Editing a nanobody against the CIDE-N domain of DNA fragmentation factor subunit alpha

The starting design is a 122-residue nanobody: QVQLVESGGGVVQPGRSLRLSCAASGFTLSDYSNGWYRQAPGKQRELVASILGLGGRTNYADSVKGRFTISRDNSKNTMYLQMNSLKPEDTAVYYCATRRDYYSPSDSRSHWGQGTQVTVSS

Its target is the CIDE-N domain of mouse DNA fragmentation factor subunit alpha: PLKPCLLRRNHSRDQHGVAASSLEELRSKACELLAIDKSLTPITLVLAEDGTIVDDDDYFLCLPSNTKFVALACNEKWIY

Folding the sequences together gives this model.
Amino acid sequence: PLKPCLLRRNHSRDQHGVAASSLEELRSKACELLAIDKSLTPITLVLAEDGTIVDDDDYFLCLPSNTKFVALACNEKWIY
Amino acid sequence: QVQLVESGGGVVQPGRSLRLSCAASGFTLSDYSNGWYRQAPGKQRELVASILGLGGRTNYADSVKGRFTISRDNSKNTMYLQMNSLKPEDTAVYYCATRRDYYSPSDSRSHWGQGTQVTVSS
Repeated sequence: PLKPCLLRRNHSRDQHGVAASSLEELRSKACELLAIDKSLTPITLVLAEDGTIVDDDDYFLCLPSNTKFVALACNEKWIY
Repeated sequence: QVQLVESGGGVVQPGRSLRLSCAASGFTLSDYSNGWYRQAPGKQRELVASILGLGGRTNYADSVKGRFTISRDNSKNTMYLQMNSLKPEDTAVYYCATRRDYYSPSDSRSHWGQGTQVTVSS
């Protein structure tokens, strides 16, 4: 089943709603929706609330619907 | 060498309280994002509460806000979940876990505890 998520870039206030059933799917959709160039992959997904890295499916699946994620290209630093 | 050990689970009546403990060894809890998770039979494991490694910011699932409190005692390398006003719906195996945050050491890994059973029934 698809989990609804909210995505943004670190430097942007614009959030995008997506649905994904895995981190691979969420990363793929994040790159497309947020216009992250392939040369800047792999991306890091963090929770907007606290910067926790979301790096495995078990953790992702434990998170509630509409969790806010920040997608970081390889050249970006997380800013709270 | 790296371990998380939960304790404090048990059988209690609705409306009562329990305090869960999660003792960490082999690493420093405050270098990580820490959390409590629960899994009821036949259900997906869910995040219950989290506490950020640096600064100690806390977050809670809506179903437990106002009833549960997460805390950490860095001198004992232990985190806690105070569970008040327990309901039958809180019945689950409770797990503690750590996750890297952006500021965690780069060679760190996520860890899970083995779980402690909480049963709320008459």

Numbering runs sequentially along each chain, not by an antibody scheme. The binder's CDR3 loop lies along an acidic target loop, with R100 and Y102 making backbone hydrogen bonds to target I53 and G51. Binder R99 and R100 form salt bridges with target D56 and D55, while binder Y102 and Y103 rest against target W78. Binder S33 in CDR1 meets target T52, CDR2 reaches target E49, D50 and Y80, and the framework covers target Y59 and C62 on a helix.

Every structure and binding effect here is computed, not measured.

1. Binder L52 touches target D50, while binder R99 lies against target T52 and Y59 and pairs with D56. Is it correct to say that L52K/R99W outperforms the starting design? Result: Incorrect; it is predicted to underperform. The mutant cannot be placed reliably on the target, so contacts cannot show which edit is responsible.

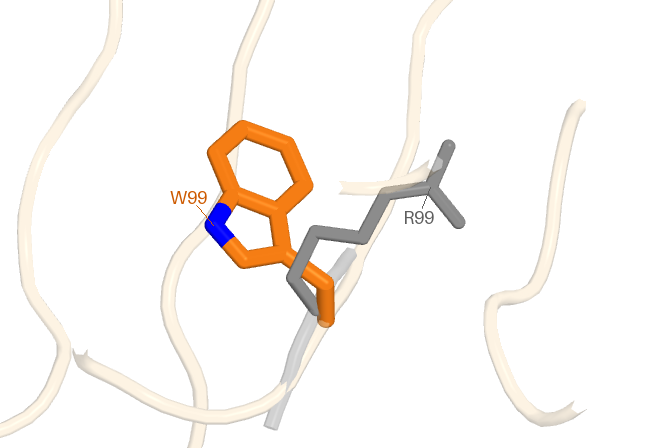
R99W, with the old binder overlaid on the new pose, has no target residue near enough to draw (close-ups show old side chains gray, new ones orange and target residues blue). In every panel, a dashed line is a polar contact in that particular model; some don't hold up in repeat predictions, and the text doesn't count them.

2. Binder R100 contacts target I53 and D55, and binder S110 grazes that same aspartate. How would you characterise the impact of R100Y/S110N on the bound state? Result: The modelled bound state is destabilised. No dependable pose emerges. Losing the arginine's salt bridge may matter, but the edits are not separated.

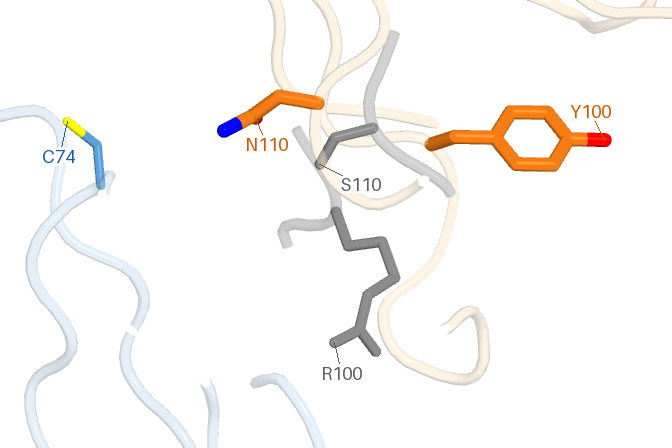
R100Y/S110N with target C74, the old binder overlaid on the new pose.

3. Binder D101 only brushes target G51, T52 and I53. What's the binding outcome of D101A? Result: A predicted improvement, and the edit is carried forward. Alanine touches the same residues just as lightly, and binder Y103 loses contact with target W78. The gain probably comes from removing a negative charge beside an acidic loop.

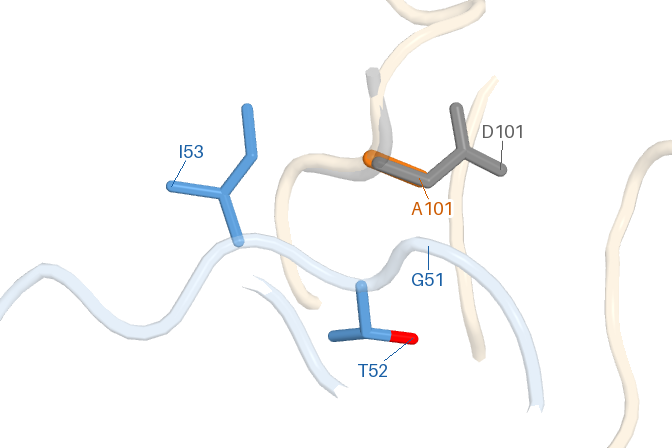
D101A with target G51, T52 and I53.

4. Binder S33 hydrogen-bonds to target T52, and binder R99 now pairs with both target D55 and D56. What's the verdict on S33R/R99H? Result: Neutral. Predicted binding is about unchanged, so neither edit is kept. The pose shifts, and R33 forms salt bridges with target E49 and D50, while H99 retains only target Y59. A gain at one acidic patch may offset a loss at the other.

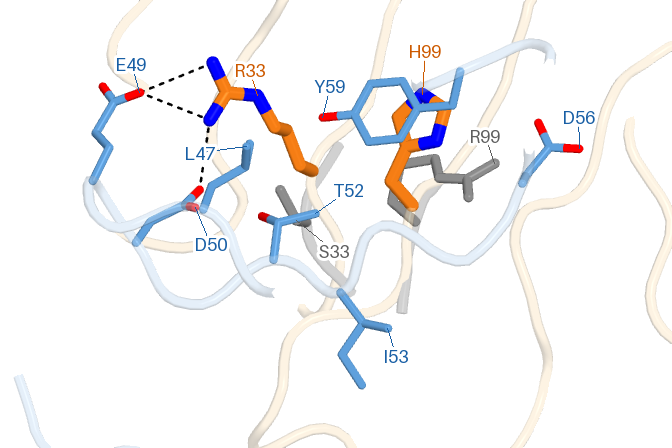
S33R/R99H with target E49, D50, T52, D56 and Y59.

5. Binder G53 has no stable target contact, and binder S110 skims target D55. Is G53A/S110N something you'd regret ordering? Result: No, it slightly improves predicted binding, and both edits join D101A. N110 hydrogen-bonds to target D55, while A53 still has no consistent partner. The new bond is a plausible cause, though neither edit is tested alone.

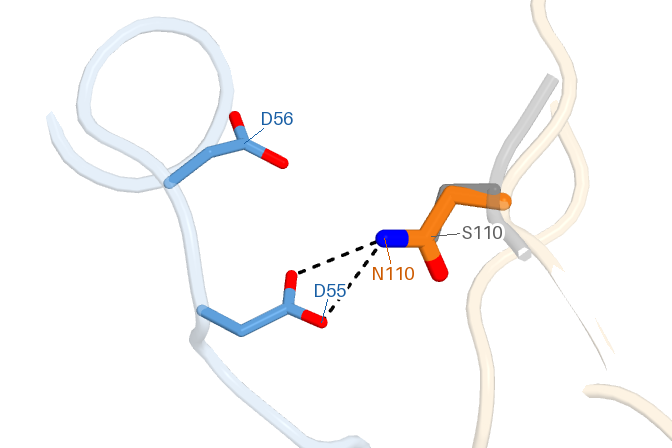
S110N with target D55 and D56.

6. Binder L54 makes no lasting contact, while binder Y102 rests on target L72 and W78 and bonds to the backbones of target G51 and E76. Is it correct to say that L54F/Y102R outperforms the best design so far? Result: Incorrect; its computed binding is weaker. F54 finds no steady partner, and R102 gains target T44 and I53 but loses W78. The pose shifts and binder Y37 leaves target Y59 and C62, so lost aromatic packing may contribute.

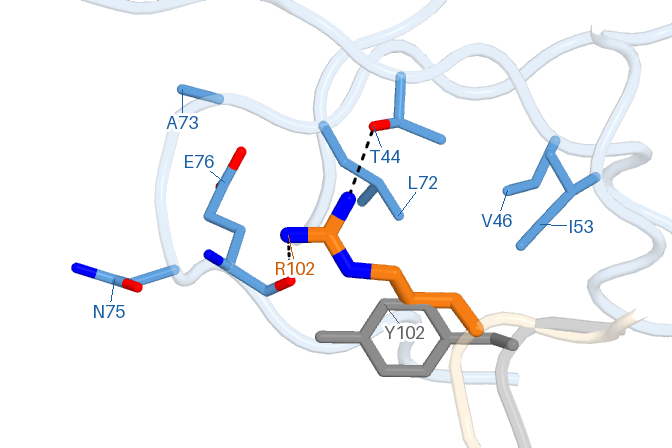
Y102R with target T44, I53, L72 and E76.

7. Binder S33 bonds to target T52, and binder R99 bridges target D55 and D56. What does S33E/R99N do to the bound state? Result: It is predicted to be greatly destabilised. There is no trustworthy pose to inspect, but adding an acid while removing a positive charge probably suits this acidic surface poorly.

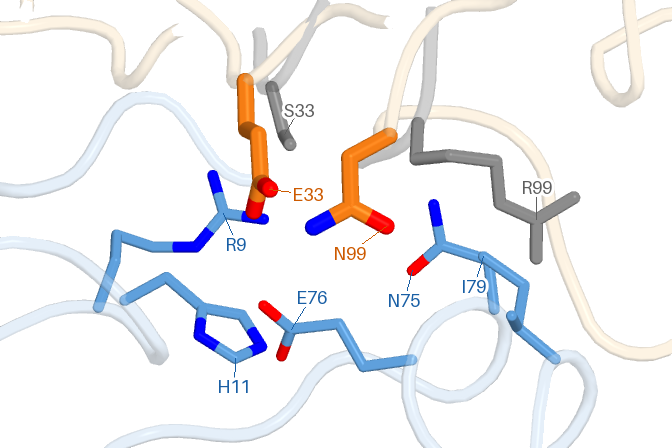
S33E/R99N with target R9, H11, N75, E76 and I79, the old binder overlaid on the new pose.

8. The ring of binder Y102 lies against target L72 and W78. What's the binding outcome of Y102A? Result: No meaningful shift is predicted, and tyrosine stays. Alanine keeps the backbone bond to target G51 and a contact with W78, which suggests that the ring is dispensable.

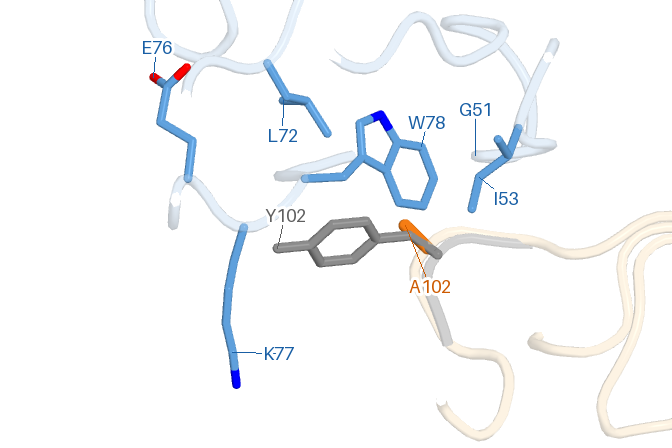
Y102A with target G51, L72, E76 and W78.

9. Binder R99 touches target T52 and Y59 as well as pairing with D55 and D56. What's the verdict on R99H alone? Result: Unfavourable, with weaker predicted binding. Histidine keeps only target Y59. Shorter and mostly uncharged, it probably cannot replace arginine's salt bridges, and new contacts elsewhere do not make up the difference.

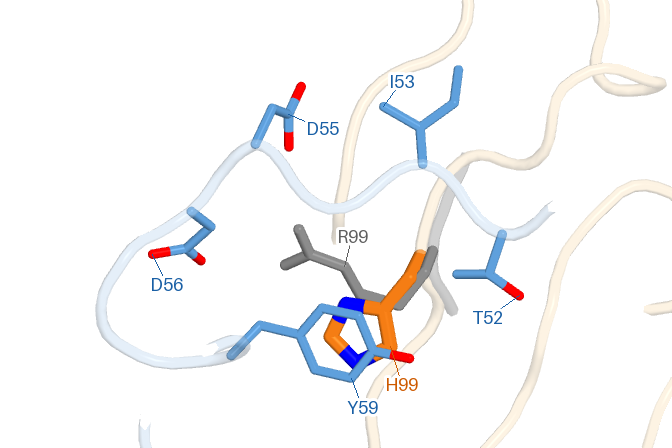
R99H with target T52, D55, D56 and Y59.

10. Besides its ring contacts, binder Y102 hydrogen-bonds to the backbone of target E76. Would you regret ordering Y102I? Result: Not really; modelled binding is about the same, though the edit is not adopted. Isoleucine loses that bond, keeps the one to target G51 and nestles against target V46, L72 and W78. A branched hydrophobic side chain seems an adequate substitute.

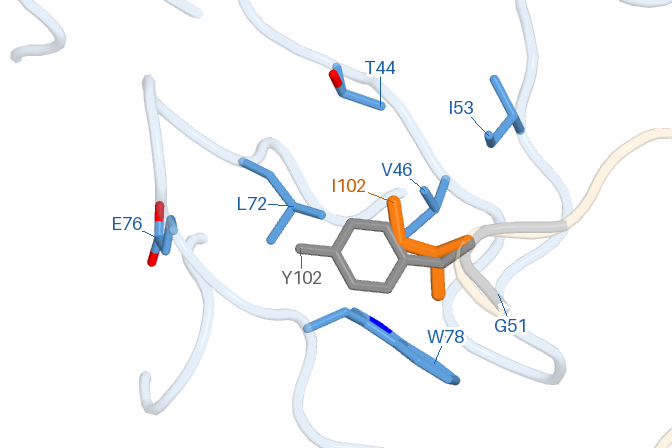
Y102I with target V46, G51, L72, E76 and W78.

11. Binder A101 lightly touches target G51, T52 and I53. Is it correct to say that the reversal A101D outperforms the best design so far? Result: Incorrect; it is expected to underperform. The restored aspartate brushes those residues and also target D50, supporting the idea that like charges repel here.

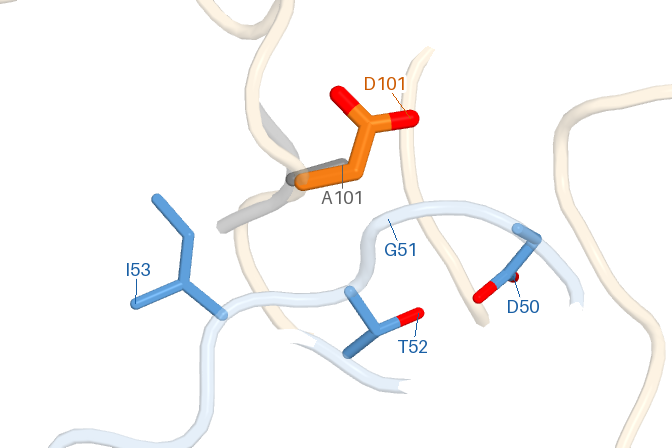
A101D with target D50, G51, T52 and I53.

12. Binder L52 leans on target D50, and binder Y102 on target L72 and W78. How does L52N/Y102A affect the bound state? Result: The computed bound state is essentially unaltered, and neither edit is kept. N52 still meets target D50, and A102 holds target G51 and W78. Binder R100 loses its salt bridge to target D55, so that pairing may not be essential.

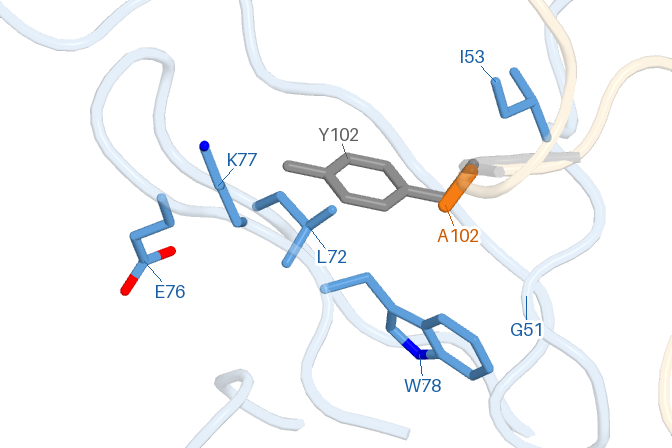
Y102A with target G51, I53, L72 and W78.

13. Binder L54 lacks a regular partner, whereas binder R99 engages target T52, D55, D56 and Y59. What's the binding outcome of L54M/R99N? Result: A predicted reduction. M54 reaches target W78 and Y80, but N99 keeps only target Y59, and the framework loses contacts with target L61 and C62. These losses probably outweigh the added packing.

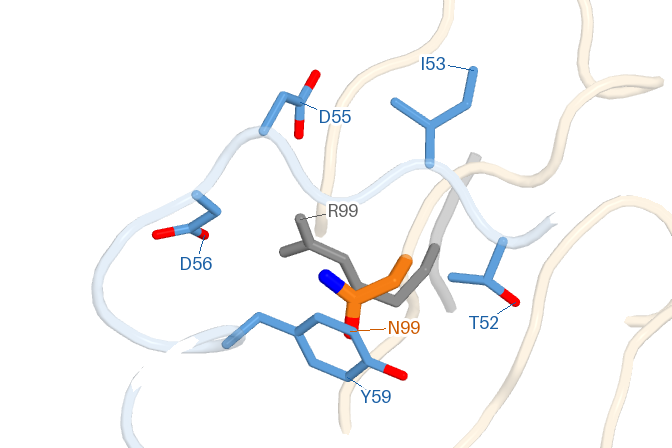
R99N with target T52, D55, D56 and Y59.

14. Binder A101 sits just within reach of target G51, T52 and I53. What's the verdict on A101S? Result: Neutral. Predicted binding is on par, and alanine stays. Serine makes the same faint contacts. Since a small polar residue is tolerated, aspartate's drawback is more likely its charge than its polarity.

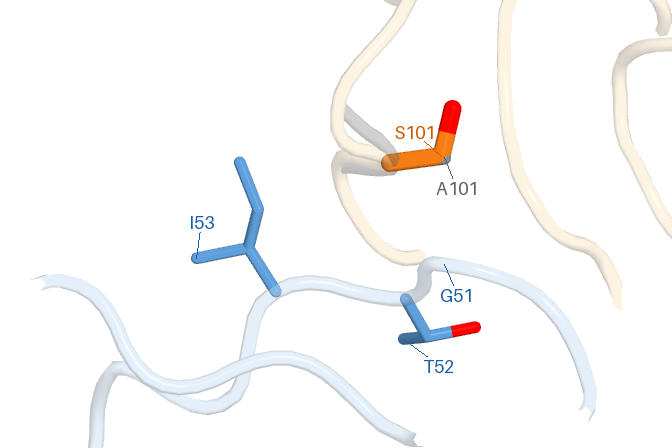
A101S with target G51, T52 and I53.

15. Binder L54 has no persistent contact, and binder N110 hydrogen-bonds to target D55. Is L54E/N110S an order you'd regret? Result: Not really; expected binding hardly changes, and the best design so far stands. E54 has no steady partner, and S110 only grazes target D55. The asparagine's bond seems a small contribution at most, although the paired edit clouds the comparison.

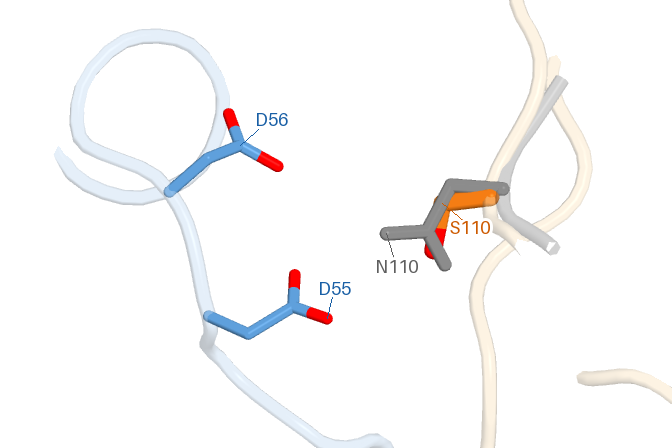
N110S with target D55 and D56.

16. Binder L54 remains without a firm contact, and binder R99 spans target T52, Y59 and the D55 and D56 pair. Is it correct to say that L54I/R99F outperforms the best design so far? Result: Incorrect; predicted binding falls. I54 gains no stable contact, and F99 touches only target Y59. An aromatic ring apparently cannot stand in for the charge.

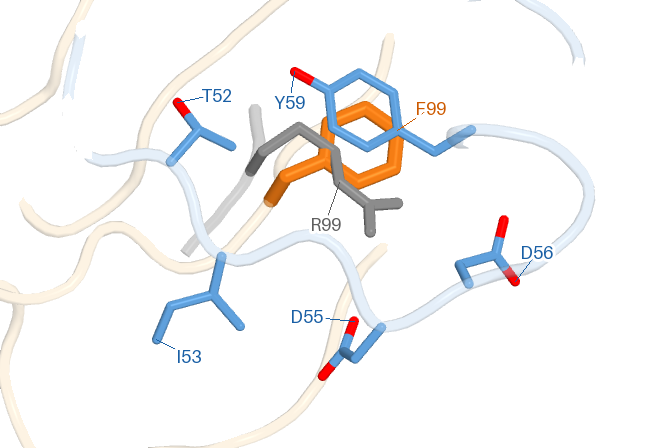
R99F with target T52, D55, D56 and Y59.

17. Binder S33 touches and hydrogen-bonds to target T52. How would you characterise the impact of S33R alone? Result: The modelled bound state is greatly stabilised, and the edit is kept. Arginine stays against target T52 and forms salt bridges with E49 and D50. Binder L52 gains target E49, and the backbone of binder A53 bonds to target D50. With R99 still present, both acidic patches have a positive partner, which probably explains why this mutant gains where S33R/R99H only breaks even.

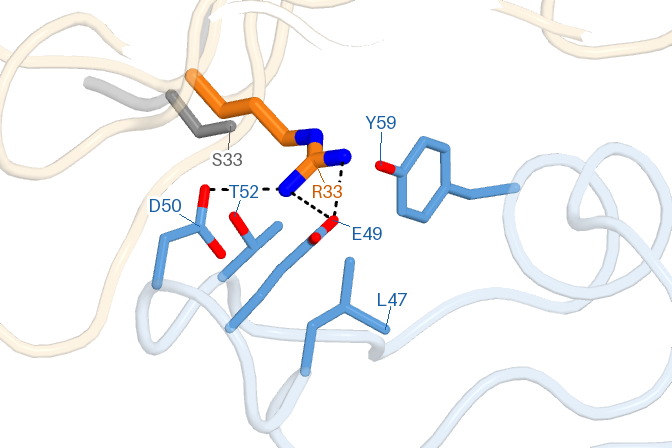
S33R with target L47, E49, D50, T52 and Y59.

The best design overall is S33R/G53A/D101A/S110N. It is predicted to bind far better than the start, with moderate confidence in its modelled interface.

Its sequence is: QVQLVESGGGVVQPGRSLRLSCAASGFTLSDYRNGWYRQAPGKQRELVASILALGGRTNYADSVKGRFTISRDNSKNTMYLQMNSLKPEDTAVYYCATRRAYYSPSDSRNHWGQGTQVTVSS

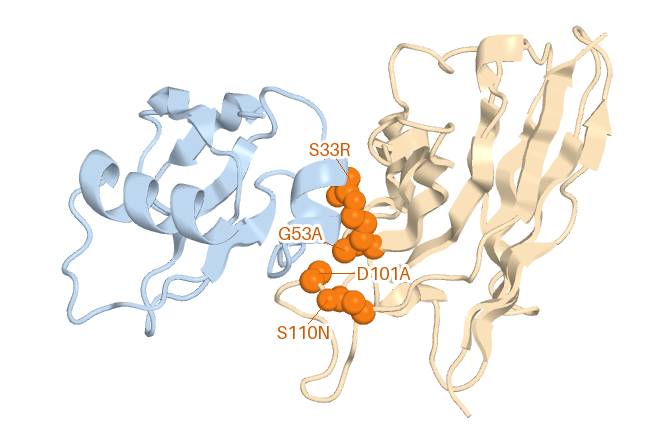
The whole final complex, with the target pale blue, the binder pale orange and side chains that differ from the start as orange spheres.

For this target, the predictions favour long, positively charged side chains at two acidic patches: binder R33 for target E49 and D50, and binder R99 for target D55 and D56. Alongside them, binder positions 100 and 102 pair backbone to backbone with target I53 and G51. Binder Y37, Q44, R45 and L47 cover the target helix, though no edit tests them.

The predictions also favour a small, uncharged residue at binder position 101, either alanine or serine. Position 102 accepts tyrosine, isoleucine or alanine, and alanine at 53 together with asparagine at 110 offers a slight benefit. They argue against replacing R99 and against aspartate at 101. Glutamate at 33, tyrosine at 100 and arginine at 102 also deserve caution, though each appears only alongside another edit.